# Reading a nanobody interface on a DUF2796 protein

The target, a DUF2796 domain-containing protein from Gammaproteobacteria (possibly just one domain of it): MNSKHFAMLLLVPLATVALTPANGADESPPPSAASLKVTDRGPLIFIEFQAPVEAIAGASEGKLEGAAALEIAEGIIKKLRKIRPANTSSRAQCKILSGEAEARPSEDEEGDHRVDVMGMWVMECQKPPLLKYLDISLFKAMPAVNAIDAYYFSDTAQIFKRLTPASKRLSW

The starting nanobody: EVQLVESGGGLVQAGGSLRLSCVASGITISNHPMAWYRQPPGNERDWVATILDENPFYADSVKGRFTVSRDNAKNTLYLQMNSLEPEDTATYYCWDPNRNIWGQGTLVTVSS

A model of the two together, with the target as the first chain:
């Protein structure tokens, strides 16, 4: 137990739930390797980011394994622990209660070992019905990430949007 | 009739450990988000930990010392509290956010 304040998440590999867009045109673009899950149980909002180290480090790094992957993951984790993951309307009166990041082992489709980076934040909003969107601010911590597949879940809605640095608002 | 009942509180010296339980009746807590809050004497109720699906979330003040878990067979939410400090003194409550139902609380006192 290297981190006294972490319980290893033993039960759920974040299998990338690749949602293929069903648009009925030619071939759809492949799912992004980076994903974001927002679970709205206002007043508490849970934000979970996941991506393999290769996706965050950029295409020029190729497959990263072992000590090199962990070193890059450590740098990303430091940034994620200090970042505000999203901006919200001031009317909803939201604040970040907790933020955490960790490296997590995983396997790709060929069974090769890789390292994923997880970010996890808890936000509390005093006026949850006024929270209508999140402007995701994670891209500036990860310049090589061009897209994040974002999912929003509440009691009444499920929303998907592929976010980019130019289009970073998840609305509901 | 839905009830959440906390237990396991008590007096403990700093550095000690306690495990709190929250037994649910009238509902099944599996596959539901469940949370722990605490209210220090003379203060507002503060969030401590949530289990969402299989993922735990923790307040910064308890990370690495507290572990939230649940046992679906016993319909029970747990909070394992290690390395307790006097500032952990509070009444601890479990909360079902989906139904907005609170337990009646269990008192934890951590002495210096």

The site lay mainly on the target's β-strands. It offered a hydrophobic patch made of L44, F46, L97 and V122, along with the charged residues K37, R41, E48 and E100. The binder met this surface with CDR2, parts of CDR1 and CDR3, and nearby framework residues. Numbering runs sequentially along each chain and follows no antibody scheme.

Every structure and outcome here came from computation, and none was measured in an assay. Each design was made from the running best and compared with it.

## The contacts with target F46 and R41

The first design made the substitution T50Y in CDR2, where the binder's threonine had rested against target F46. The predicted effect on binding was a large impairment. The variant could not be placed on the target with confidence, so there were no new contacts to read. Tyrosine is much bigger than threonine and probably found no room. The starting design remained the running best.

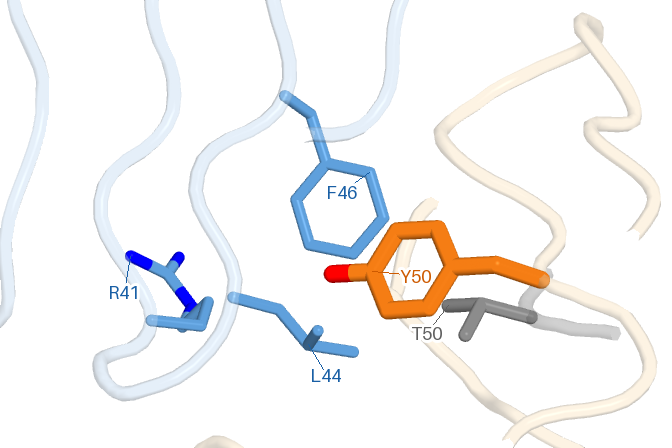
T50Y beside target R41, L44 and F46, with the old side chain in gray, the new one in orange and the target's residues in blue. Only one of the repeated predictions is pictured each time, with dashes for its possible hydrogen bonds; the text follows the consensus of the predictions, so the two can differ.

In CDR3, binder N98 formed a hydrogen bond with target R41, and the next design tried N98F. In the prediction, this seemed to hurt binding badly, and it was dropped. Again no reliable pose emerged. Phenylalanine has no oxygen to accept a hydrogen bond from arginine, so the likely cost was a lost polar partner together with added bulk.

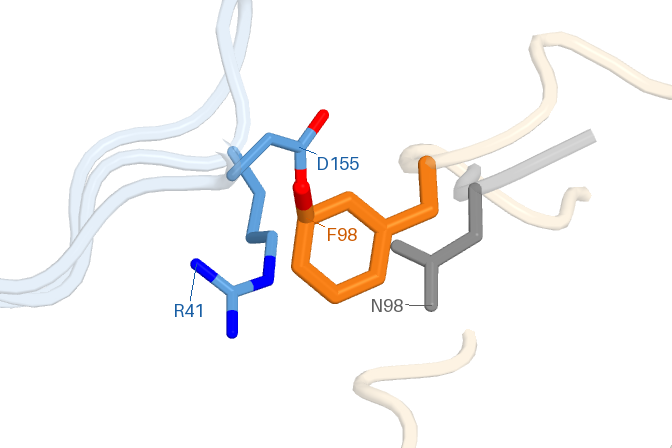
N98F, drawn with target R41 and D155.

L52F changed a CDR2 leucine that lay against target T39 and F46. By the model's reckoning, the variant was a weaker binder than the running best. Its position on the target was uncertain. Although the side chain stayed hydrophobic, a broad, flat ring may have fitted poorly where a branched chain had sat. The leucine was kept.

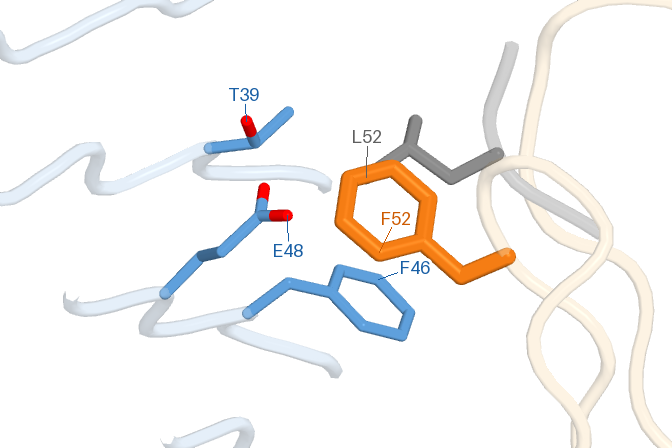
L52F near target T39, F46 and E48.

L52V shortened the same leucine, the binder's contact with target T39 and F46. With it applied, predicted binding was sharply reduced, and the leucine again stayed. This design also lacked a trustworthy pose. Valine is one carbon smaller and may have been unable to reach both target residues. Taken with the phenylalanine result, this suggested that size mattered here as well as hydrophobicity.

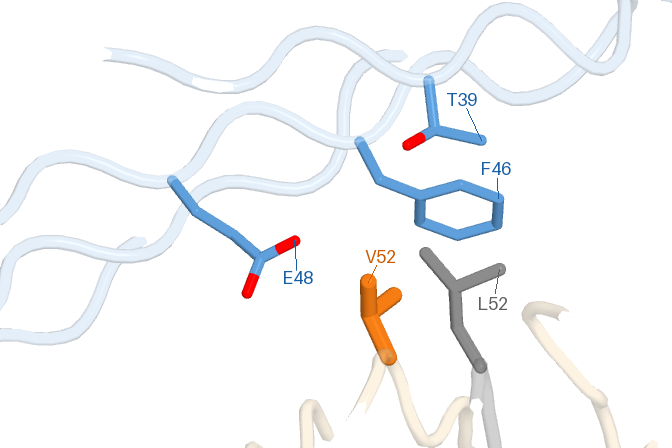
L52V, shown with target T39, F46 and E48.

N98D returned to the asparagine that hydrogen-bonded to target R41. The computed verdict was an improvement, and this design became the running best. The hydrogen bond had turned into a salt bridge. Aspartate has nearly the shape of asparagine but carries a negative charge, so it presumably added attraction to the arginine without needing more space.

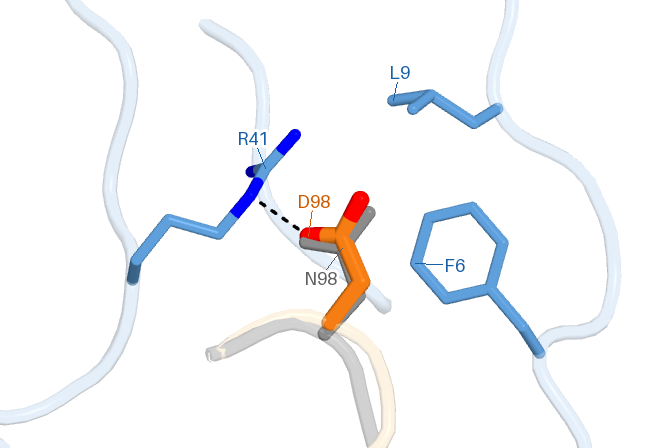
N98D with target F6, L9 and R41, the old binder laid onto the new pose.

L52I swapped the leucine touching target T39 and F46 for its isomer. The change seemed not to matter for predicted binding and was not carried forward. Isoleucine kept both contacts, although binder W47 lost touch with target L97 and S98. Of the replacements at position 52, only the one matching leucine's volume was tolerated, which pointed to a space of fairly fixed size.

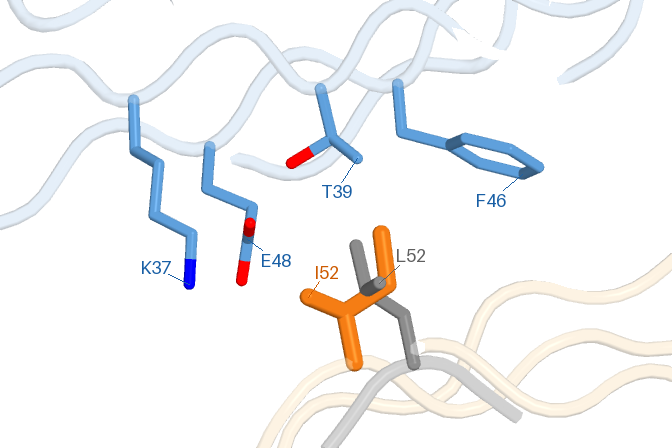
L52I among target K37, T39, F46 and E48.

## Around target L97, S98 and E48

A59L enlarged a CDR2 alanine that had made no consistent contact with the target. The model rated this variant a stronger binder, and it became the running best. The new leucine only grazed target L97, while binder F57 gained a contact with target W121. A longer nonpolar side chain may have extended the hydrophobic interface, though so light a touch explained the gain only in part.

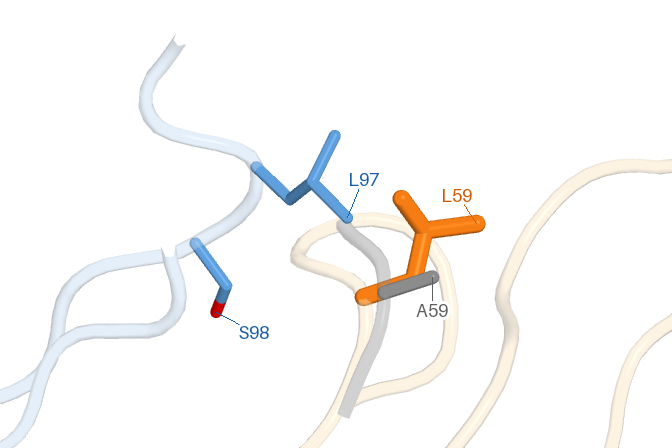
A59L next to target L97 and S98.

The next design combined Y58H and P97I. Binder Y58, in CDR2, had hydrogen-bonded through its backbone to target S98, and binder P97, in CDR3, had leaned on target R41. With both applied, predicted binding was enhanced, and both were carried forward.

H58 kept the backbone bond, and I97 still touched the arginine. The new contacts appeared elsewhere: binder L59 settled against target L97, while binder D60 formed a backbone-to-backbone hydrogen bond with that leucine and met target S98. Closer seating of this stretch may explain the gain. Neither substitution was tested alone, so neither can take the credit.

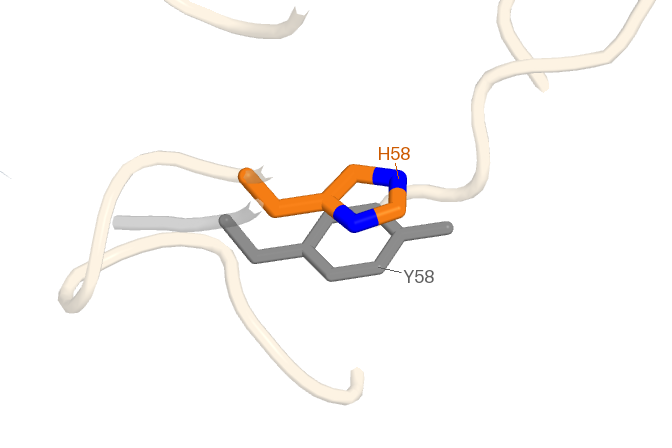
Y58H, with no target residue close enough to be drawn.

N55K replaced a CDR2 asparagine that hydrogen-bonded to target E48. The prediction was an improvement, making this the running best. Lysine formed a salt bridge with the glutamate. The likely reason was the one seen at position 98 with the signs reversed: a neutral partner of a charged target residue had been given the complementary charge.

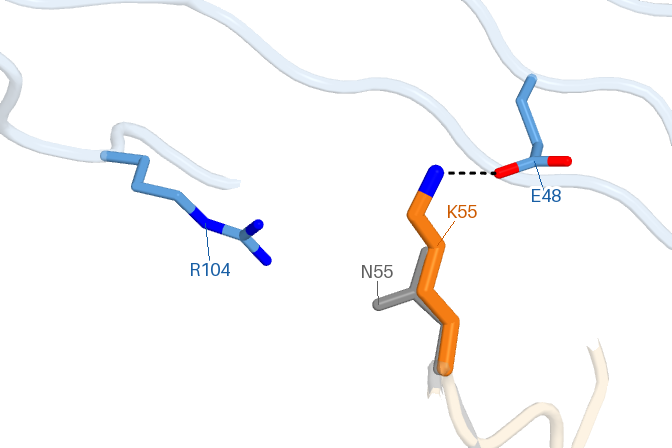
N55K, drawn with target E48 and R104.

## Across the hydrophobic patch

T50M revisited the binder threonine lying against target F46. It seemed to hurt modelled binding severely and was discarded. Methionine still touched F46, but binder F57 lost its contact with target E48, and the backbone bond between binder D60 and target L97 disappeared. Both tyrosine and methionine are larger than threonine, so extra bulk here probably held the two surfaces apart, even when the side chain was flexible.

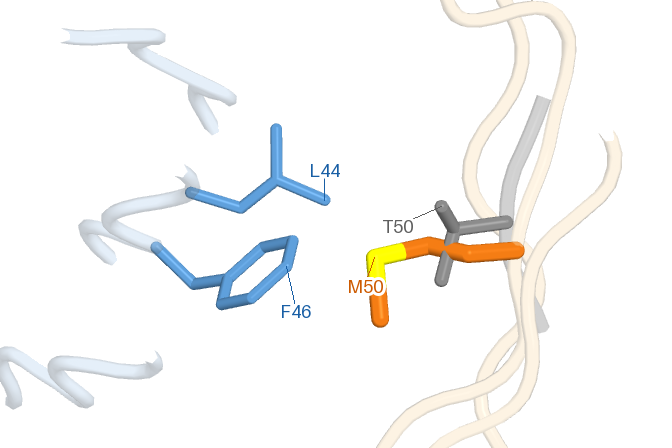
T50M beside target L44 and F46.

L59F altered the binder leucine that now rested on target L97. By the model's reckoning, the variant was a far weaker binder than the running best, so the leucine stayed. No dependable pose was found. Since leucine had done better than both alanine and phenylalanine, the space apparently suited a medium aliphatic side chain and could not take a rigid ring.

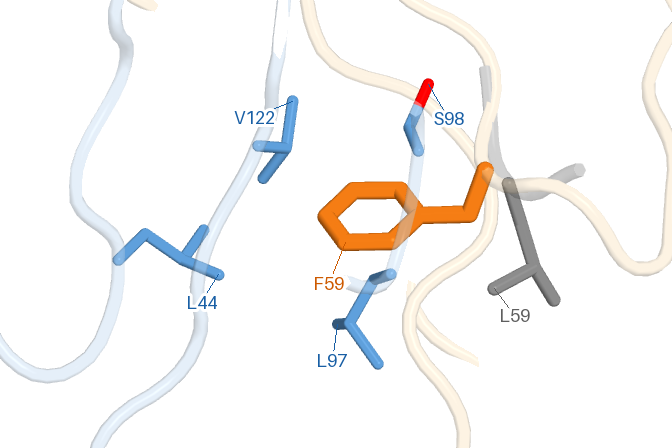
L59F with target L44, L97, S98 and V122, the variant laid onto the earlier design's pose.

In CDR1, P33L replaced a proline that by now only brushed target R41. With it applied, predicted binding was greatly reduced, and the design was set aside. The leucine reached target F46, but the binder's whole pose shifted. Proline is compact and restrains the backbone, so its replacement may have loosened the loop or pushed the binder out of place. A residue with little direct contact can still matter to the fit.

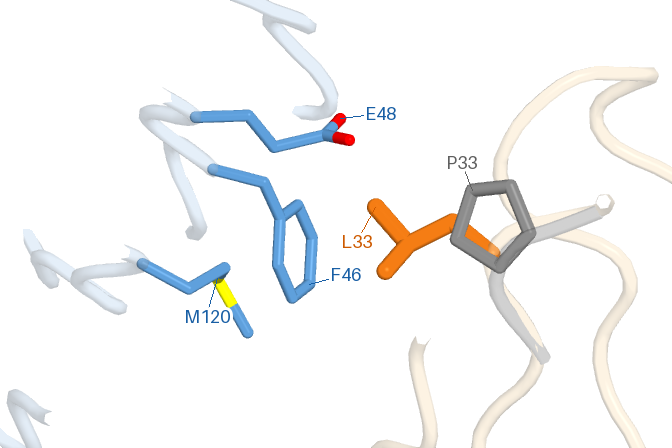
P33L with target F46, E48 and M120, the old binder laid onto the new pose.

I97L changed the binder's CDR3 isoleucine, which by this stage made only faint contact with target R41. The computed result was a wash, and isoleucine was retained. The new leucine lay against both R41 and F46 of the target. That added contact brought no evident benefit, which suggested that two aliphatic side chains of equal size served about equally well here.

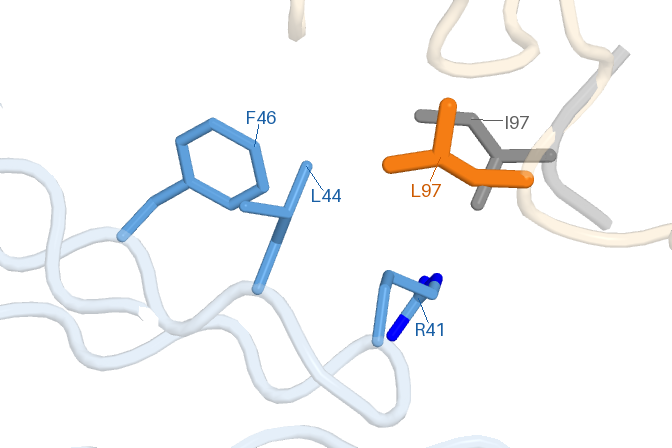
Binder substitution I97L near target R41, L44 and F46.

F57I removed a CDR2 ring that spanned target F46, E48, M120 and V122. In the prediction it seemed to hurt binding a great deal, and phenylalanine was kept. Isoleucine held on to the three hydrophobic partners but lost E48, and a new hydrogen bond from binder D60 to target S98 did not make up for the change. The broad aromatic face probably covered this patch more fully than a smaller, branched side chain could.

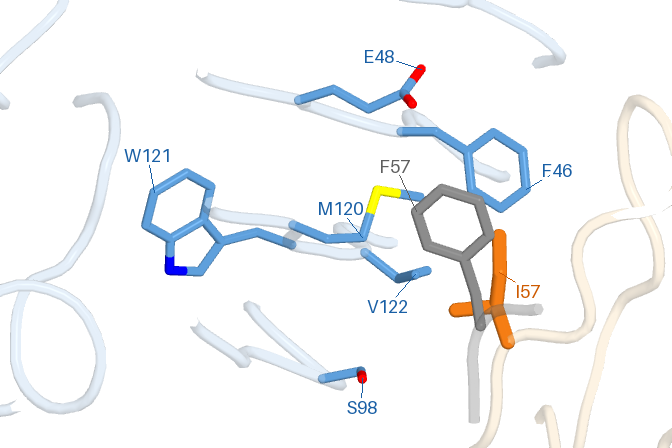
F57I among target F46, E48, S98, M120, W121 and V122.

## The charged rim

D53S changed the CDR2 aspartate that formed a salt bridge with target K37. The model judged the variant a weaker binder than the running best, and it was not adopted. Serine made no lasting contact with the target. Being shorter and uncharged, it presumably could neither reach nor attract the lysine as aspartate had.

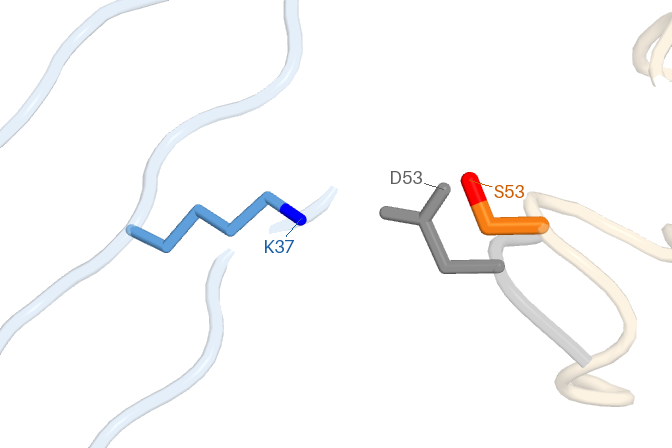
D53S and target K37.

D98W replaced the binder aspartate that paired with target R41 but also sat near the like charge of target D155. With it applied, predicted binding was strongly reduced, and the aspartate stayed. Tryptophan lay against target R41, S154 and D155, but the salt bridge was gone. Binder F57 also lost target E48, and binder L59 and D60 lost their links to target L97. As with phenylalanine, a bulky neutral ring seemed a poor partner here, and any relief from repulsion was evidently outweighed.

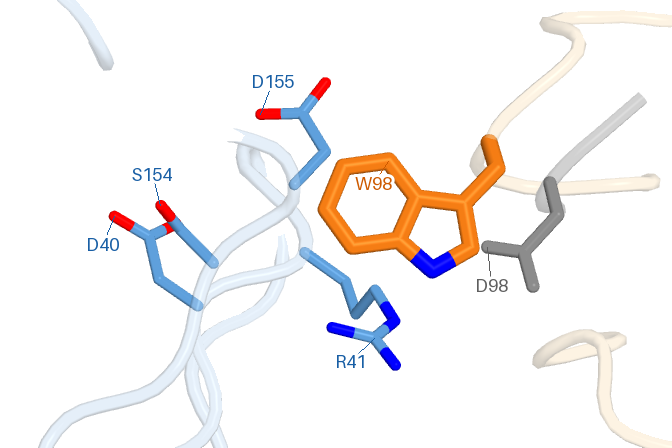
D98W with target D40, R41, S154 and D155.

## What this target wants from a binder

The best design overall carried N55K, Y58H, A59L, P97I and N98D. Its interface was modelled with confidence, and it was predicted to bind far better than the starting nanobody.

Its sequence: EVQLVESGGGLVQAGGSLRLSCVASGITISNHPMAWYRQPPGNERDWVATILDEKPFHLDSVKGRFTVSRDNAKNTLYLQMNSLEPEDTATYYCWDIDRNIWGQGTLVTVSS

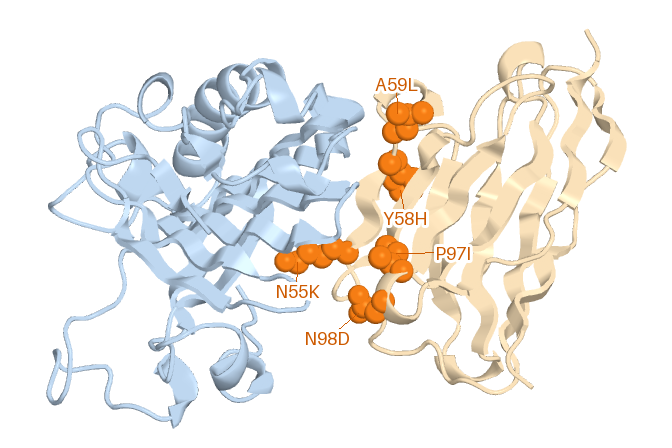
The whole final complex, with the target in pale blue, the binder in pale orange and the side chains that differ from the start as orange spheres.

The predictions favored a closely fitted hydrophobic center. Around target F46, that meant a small threonine at binder position 50, leucine or isoleucine at 52, and an aromatic phenylalanine at 57. Leucine at binder position 59 suited target L97. Binder W47, D60 and K63 also contacted the target's stretch from L97 to E100, but were never varied. H58 and I97 of the binder were favored as a pair, with leucine doing about as well at 97.

Around that center, the predictions favored complementary charges: binder D53 for target K37, binder K55 for target E48, and binder D98 for target R41. They argued against extra bulk at binder position 50, aromatic rings at 52, 59 or 98, smaller side chains at 52 or 57, leucine in place of P33, and giving up a salt bridge.